The starting design is an antibody Fv modelled against NLP/P60 from Chlorobium, with both chains gathered around a helix near the beginning of the target sequence.

Target sequence: MQKFFVHVTQYFGTRYRSGGQTPAGFDCSGFVRFMFSKVFNMELPRSSREMAAIGNKIAKNELQPGDLVFFQTSGSRINHVGIFIGNDTFVHSSLTKGITEDQLKQNYYEKRFAGAVRLFDAYSGIKQKSAEIDSEPS

Starting design: VH: QVQLVESGPGLVQPSQSLSITCTVSGFSLTDYQIHWVRQSPGKGLEWLGVISLGVFTYYNAAFISRLSITKDNSKSQVFFKMNSLQPNDTAVYYCDRRRGGGGGDDYWGQGTLVTVSA VL: DVLMTQSPLSLPVSLGDQASISCRSSQTQSDDYSRNLFEWYLQKPGQSPKLLIYKASNRAYGVPDRFSGSGSGTDFTLKISRVEAEDLGVYYCFQLVGSSFTFGGGTKLEIK

The two are predicted to dock like this:
């Protein structure tokens, strides 16, 4: 995870762009999708709502670095996503600050928190089932 | 108006620790990351580590066992500590303000020479 | 294990000449992504390094248009169309490759 986060730091300050998926400008899910694609070769769904439906659901008090965190910033649907990096902090494409860090306990984000998922536990669990489903030649 | 100034001990004895303070002005440490780089005649420029806007630090693998970077946002100071110095650690040490990877916001301090006596 | 190799190590020129400096990475990443993470620095005598080119081809603020950067993958080039006295110094490439931030060894641009 530290390798992934060092790459994230290269994009701090990149401006928010609705529909953006490149370093010319990112929207919230476009940034998350770009980073996972370029660093891990993982293709995530395009929208924050779709991202919230994959992986293992994670309780707020069980967050670990790399978990995706979701918010309802306008209305009643998930419409914002970030990446938790530890110590109550997440990275995201902010409408006002571009790629930046913000805190979950900050009043604005605390009131709008809408869930979290862990992607790597899902992959780890699949790889660790070789004893039940052995695809190797026997 | 953006300024970074490194303040260090100048001379260090072998096996001792190095502490350098980077004092910044004209910007907030909550908005910018600070990188550390050193320069020596034998090795040229070497990237040492970074402290992000908040909690994230990352170190060059060759230095991770003896390097610690911390900061105090309210004092506008970044602290560089490296343990177990040897003569080949003699170098000019720089702090460098960056927003992200490149583009217009790259400001360096003047550097501070650290000499490790033989 | 990432190595950034610059060529040449020393480049003597006459004022007004073209100059070309190469940088090669020992490891690759995708062409577009490698360009996003690649920079050139100039260190003039007695000064700190200063950013010259970022994202492989973009000039930093105040850098004259006689400087141009190009390349992708593992191979990057800096060109100076007409060398001036203020261009003298040591040029360094710099890149984040995998998990390693690495400077090149430097190219000294000097007058014949």

Residues are numbered sequentially along each chain, not by an antibody scheme. Light-chain Y33, L96 and F101 lie along the helix, between them meeting target V6, H7, Q10 and Y11. Heavy-chain CDR-H2 reaches from the helix to target F12, I85, N87 and E101, while CDR-H3 hydrogen-bonds to the backbone of target Q10. All structures and binding outcomes described here are computed, and none has been measured. The starting design serves as the first lead.

How does light-chain S99L, in CDR-L3, compare with the starting design?

It ranks far lower and is dropped. The serine rests against target K3, but the mutant cannot be placed reliably on the target, so there are no new contacts to explain the result.

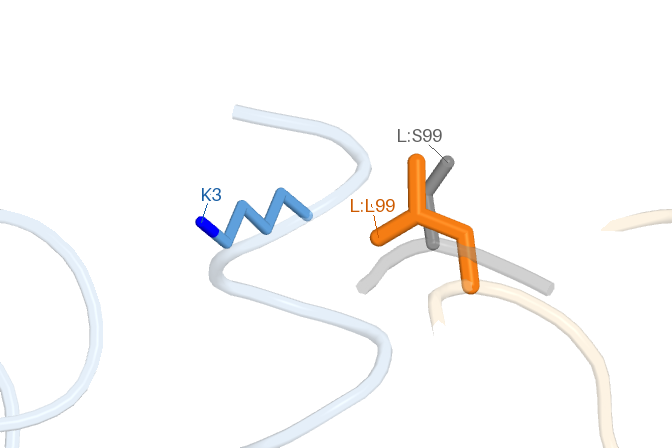
Light-chain S99L is shown with the old side chain in gray, the new one in orange and target K3 in blue. These views use one predicted model apiece and draw its polar contacts as dashes; only those that persist from model to model count as bonds in the text.

What follows from light-chain Q29A + K55L?

The pair is predicted to impair binding and is not kept. In CDR-L1, alanine loses the glutamine's faint contact with target H7. In CDR-L2, leucine grazes target P23 as lysine does. The pose also shifts: heavy-chain F56 trades target V6 for I85 and G86, and heavy-chain V55 leaves target N87. Neither mutation can be blamed alone.

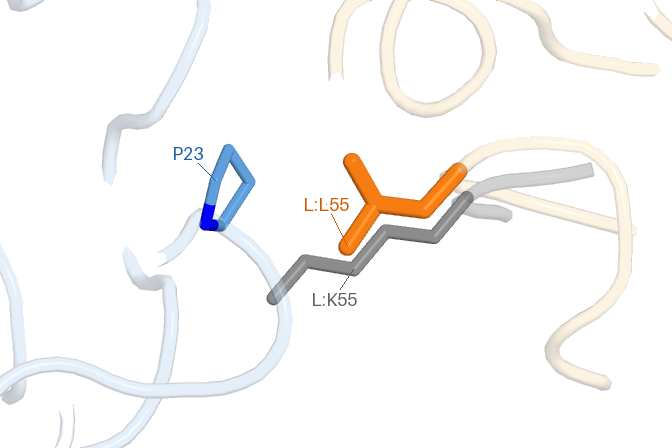
Light-chain K55L is shown near target P23, with the old binder laid onto the new pose.

How does light-chain S30V fare in CDR-L1?

The calculation strongly disfavors it, so the lead is unchanged. The serine only brushes target K38, and the valine mutant has no trustworthy pose. So slight a contact does not explain so large a drop.

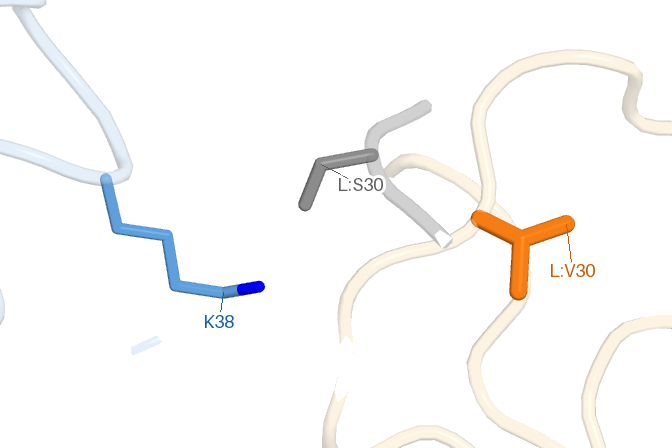
Light-chain S30V is shown beside target K38.

What does heavy-chain Q33V do in CDR-H1?

It is predicted to boost binding, and this mutant becomes the current lead. The glutamine's hydrogen bond to the backbone of target T9 gives way to valine lying against target F12, which suggests that a nonpolar side chain suits this aromatic neighbor. Nearby, heavy-chain L53 gains target T100, F56 of the same chain moves from target F5 and V6 to I85 and G86, and heavy-chain V55 loses target N87.

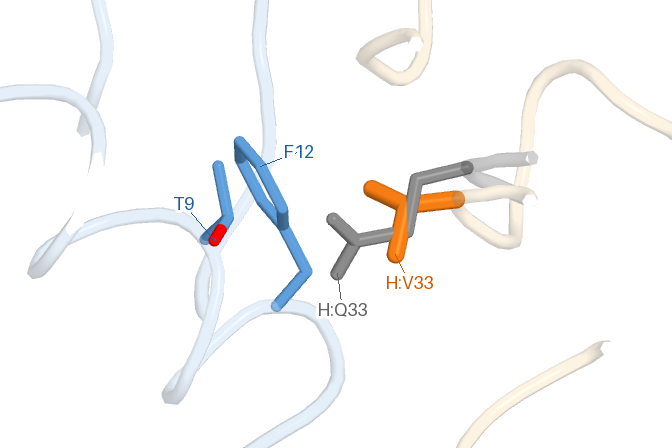
Heavy-chain Q33V is shown with target T9 and F12.

Where does light-chain R35K + N36E, in CDR-L1, rank against the current lead?

It ranks higher, and both mutations are carried forward. Neither arginine nor lysine at position 35 holds a steady target contact. At position 36, asparagine hydrogen-bonds to target Y11 and touches P23, whereas glutamate rests against both without that bond. Light-chain Y33 also loses a hydrogen bond to target Y11. These contacts do not explain the gain, and the credit cannot be divided.

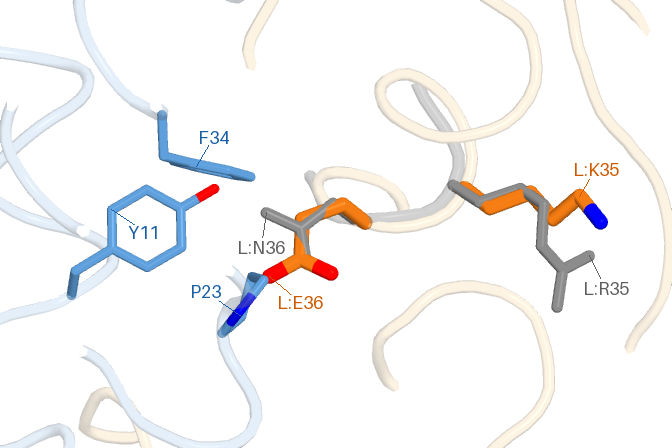
Light-chain R35K + N36E is shown with target Y11, P23 and F34.

What happens with light-chain Y33H, in the same loop?

The mutant is predicted to bind worse, so tyrosine stays. Tyrosine hydrogen-bonds to target H7 and lies against H7, F34 and K38, while histidine keeps only K38. Light-chain E36 gains a hydrogen bond to target Y11 and a salt bridge with target K38, apparently too little to make up for the smaller ring's lost reach.

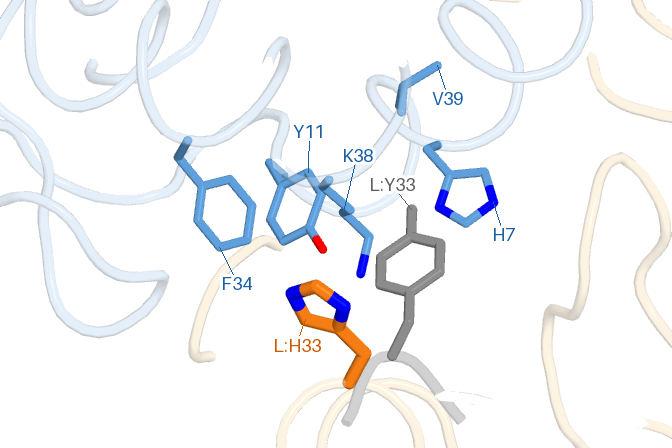
Light-chain Y33H is shown among target H7, Y11, F34 and K38.

How does the calculation treat heavy-chain F56N, in CDR-H2?

It favors the mutant, which becomes the current lead. Phenylalanine lies across target I85, G86, N87 and T89. Asparagine retains I85 and hydrogen-bonds to N87 and the backbone of G86, so a small amide probably suits these polar groups better than a ring does. Heavy-chain V55 also regains target N87, while heavy-chain Y58 loses target T9.

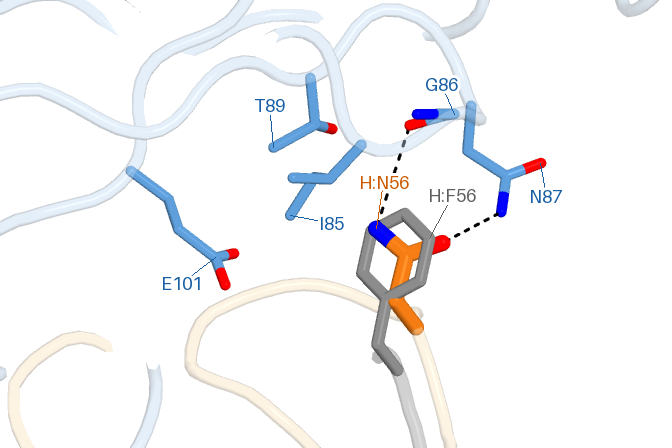
Heavy-chain F56N is shown with target I85, G86, N87 and T89.

What comes of heavy-chain L53I + heavy-chain R98F + light-chain Y33K?

The combination is predicted to diminish binding greatly and is discarded. Isoleucine keeps the leucine's contacts with target F12, T100 and E101. In CDR-H3, phenylalanine loses the arginine's hydrogen bond to target Q10 and finds no steady partner. Lysine gives up the tyrosine's hold on target H7, staying against target K38 and hydrogen-bonding to its backbone and to N41. The lost bonds to the helix are a plausible cause, but no mutation is isolated.

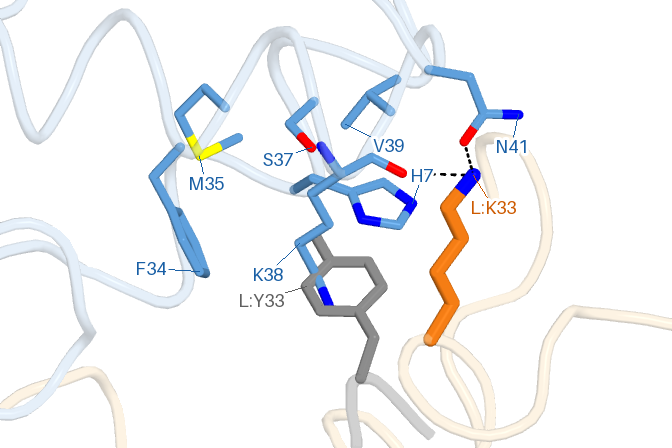
Light-chain Y33K is shown with target H7, F34, K38 and N41.

What is the effect of heavy-chain V55I, in CDR-H2?

The mutant ranks about the same, and valine is retained. Both side chains rest against target N87, and the extra carbon finds no new partner.

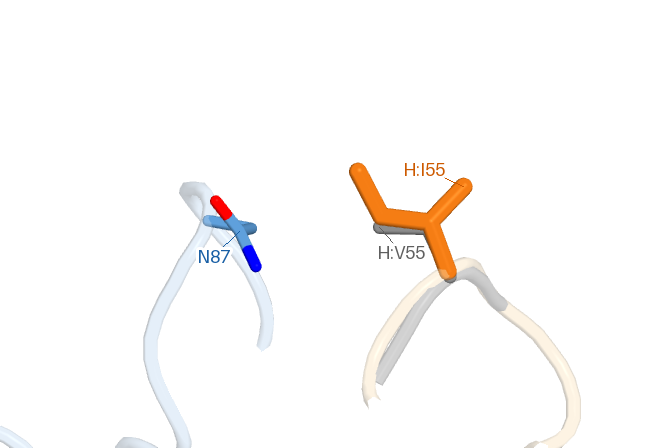
Heavy-chain V55I is shown next to target N87.

How does light-chain E36Y compare with the current lead?

It ranks lower, so glutamate remains. Glutamate touches target Y11 and P23, while tyrosine touches P23 and F34. Contact with Y11 may be worth more than contact with F34, or the site may favor the negative charge.

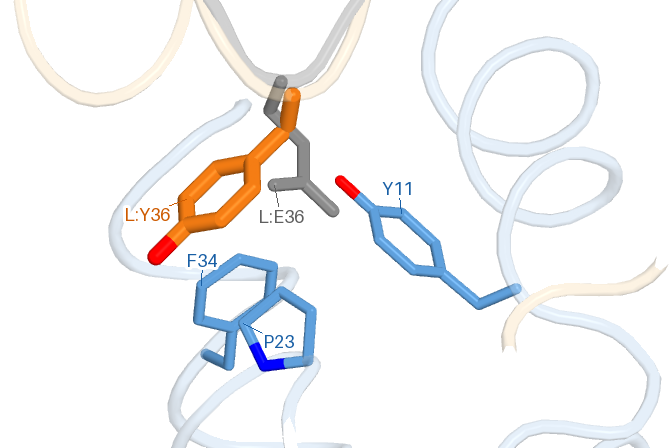
Light-chain E36Y is shown with target Y11, P23 and F34.

What does light-chain G98D do in CDR-L3?

Predicted binding is essentially unchanged, and the mutation is not adopted. Aspartate preserves the backbone hydrogen bond to target H7 and adds a salt bridge with target K3. The cost of drawing charged groups out of water may cancel their attraction.

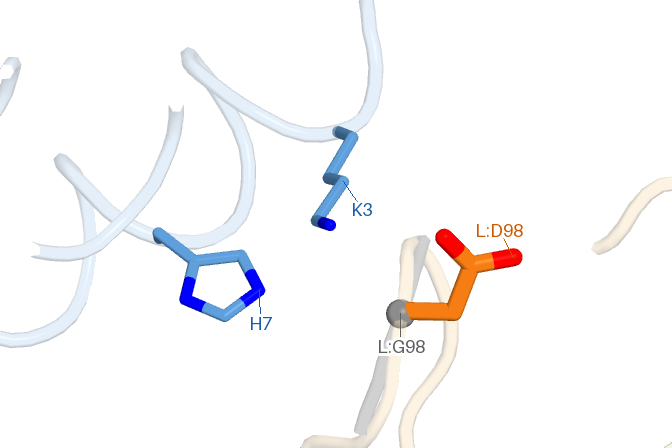
Light-chain G98D is shown with target K3 and H7.

How does heavy-chain N56T fare?

It is predicted to impair binding, so asparagine stays. Threonine only skims target I85 and N87, without the hydrogen bonds to N87 and the G86 backbone. Since phenylalanine and threonine both rank below asparagine, the amide's reach and geometry seem to matter more than being small or polar.

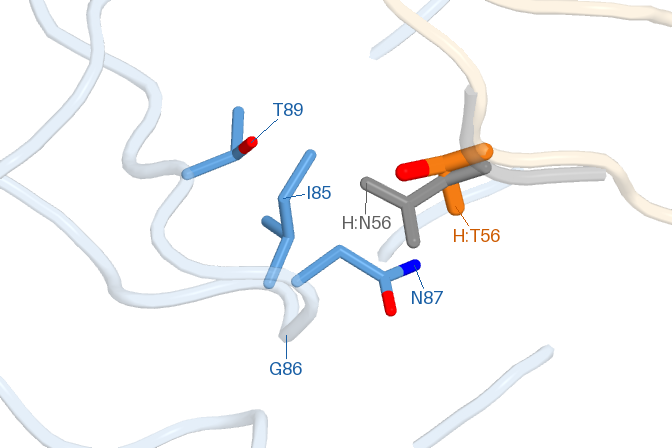
Heavy-chain N56T is shown with target I85, G86, N87 and T89.

Where does light-chain Q29S rank?

It ranks roughly level with the current lead, which stays in place. The glutamine's glancing contact with target H7 disappears with serine, suggesting that it contributes little.

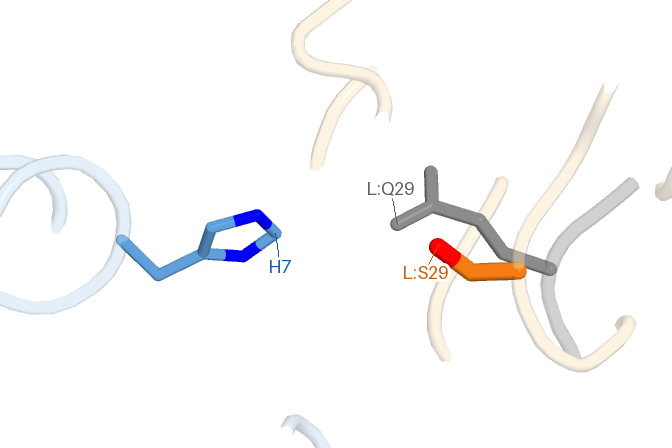
Light-chain Q29S is shown near target H7.

What does light-chain Y33H do now that the lead carries heavy-chain N56?

It is again disfavored by the calculation and set aside. Histidine keeps target K38 but loses both the hydrogen bond and the close fit with target H7. Seeing this in two backgrounds strengthens the inference that the tyrosine's hold on H7 matters.

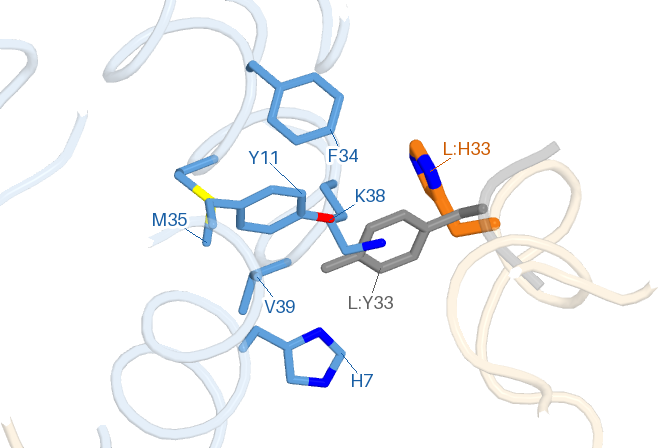
Light-chain Y33H is shown with target H7, Y11, F34, M35 and K38.

What follows from light-chain L96Q, in CDR-L3?

The mutant is predicted to bind far worse, and leucine is kept. Leucine nestles against target V6, H7 and Q10, which glutamine scarcely reaches. Target Q10 also loses its hydrogen bond with heavy-chain R98 and its contact with light-chain F101, although light-chain E36 gains a salt bridge with target K38. A polar side chain here seems to loosen the fit of both chains around the helix.

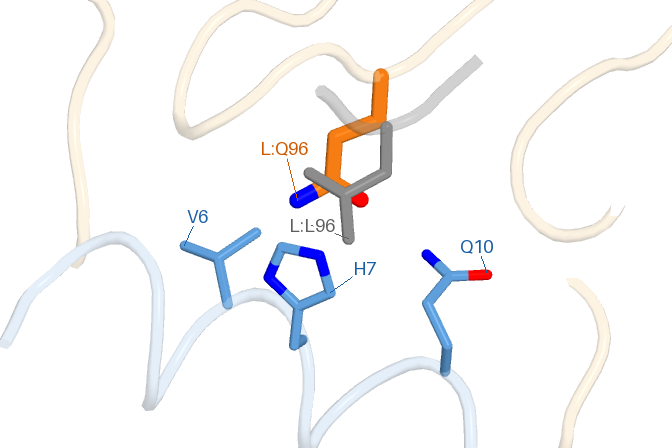
Light-chain L96Q is shown with target V6, H7 and Q10.

What comes of heavy-chain V33L + heavy-chain S52Y + light-chain S100T?

Together they are predicted to improve binding, and all are carried forward. Leucine keeps target F12 and adds T9. In CDR-H2, tyrosine gives up the serine's hydrogen bond to target E101 for one to the backbone of target F5, and lies among F5, T9, F12, I85, V91 and E101. Light-chain position 100 has no steady target contact before or after.

Elsewhere in the heavy chain, framework W47 gains target V6, V50 gains target T9, and L53 trades target T100 for a backbone hydrogen bond to target E101. Filling the space between the target's helix and strands is a likely source of the gain, though no mutation is tested alone.

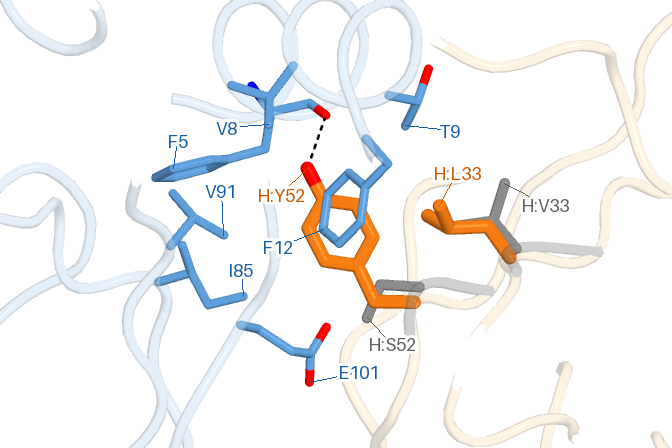
Heavy-chain V33L + S52Y is shown with target F5, T9, F12, I85, V91 and E101.

How does light-chain L37R fare in CDR-L1?

It ranks lower and is not kept. Leucine lies against target Q10, whereas arginine meets target H7. Light-chain D32 gains a salt bridge with target K38, but heavy-chain W47 and V50 lose target V6 and T9, and heavy-chain Y52 exchanges target V91 for V8. The long, charged side chain may disturb how the helix sits between the chains.

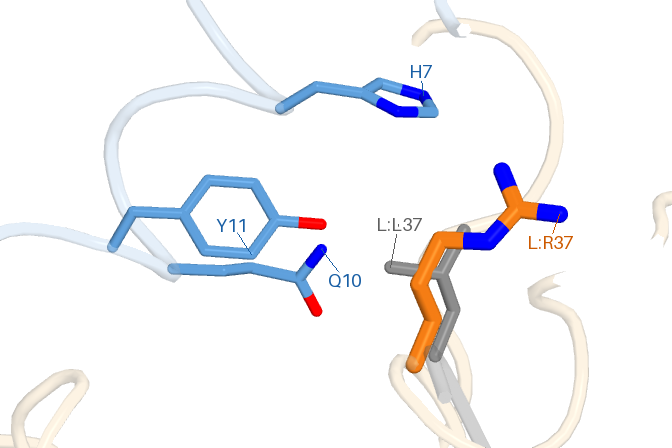
Light-chain L37R is shown with target H7, Q10 and Y11.

The best design overall carries heavy-chain Q33L + S52Y + F56N and light-chain R35K + N36E + S100T. It ranks far higher than the starting design, and its interface is predicted with confidence.

Final design: VH: QVQLVESGPGLVQPSQSLSITCTVSGFSLTDYLIHWVRQSPGKGLEWLGVIYLGVNTYYNAAFISRLSITKDNSKSQVFFKMNSLQPNDTAVYYCDRRRGGGGGDDYWGQGTLVTVSA VL: DVLMTQSPLSLPVSLGDQASISCRSSQTQSDDYSKELFEWYLQKPGQSPKLLIYKASNRAYGVPDRFSGSGSGTDFTLKISRVEAEDLGVYYCFQLVGSTFTFGGGTKLEIK

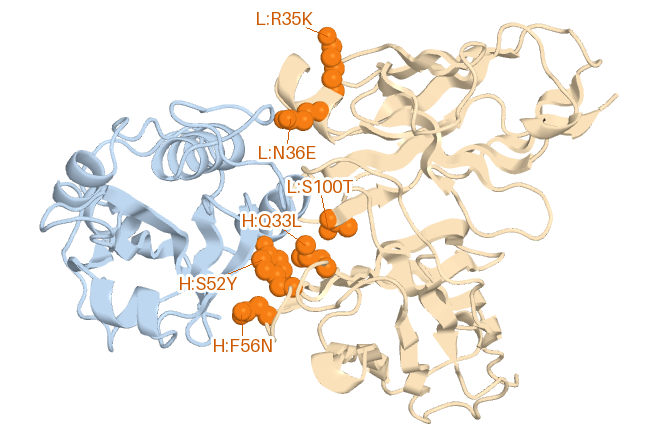
The whole final complex is shown with the target in pale blue, the binder in pale orange and the side chains that differ from the start as orange spheres.

The predictions favor a binder that fits closely around target V6, H7 and Q10. That means leucines at light-chain 37 and 96, alongside light-chain F101, and a tyrosine at light-chain 33 that hydrogen-bonds to target H7. Heavy-chain R98 and the backbones of heavy-chain G101 and light-chain G98 add hydrogen bonds to the helix. Beside target Y11, glutamate is favored over tyrosine at light-chain 36.

Toward the target's strands, the calculation favors a nonpolar side chain at heavy-chain 33 against target F12, and asparagine at heavy-chain 56 to bond with target G86 and N87. Tyrosine at heavy-chain 52 spans helix and strands, though its support comes only from a combined mutant.

The predictions argue against glutamine or arginine in place of the helix-facing leucines, and against giving up the tyrosine's hold on target H7. They also disfavor the larger nonpolar residues tried at light-chain S30 and S99, for reasons the contacts leave open. New salt bridges to target K3 or K38 accompany no predicted gain, so preserving the close fit and hydrogen bonds along the helix appears to matter more.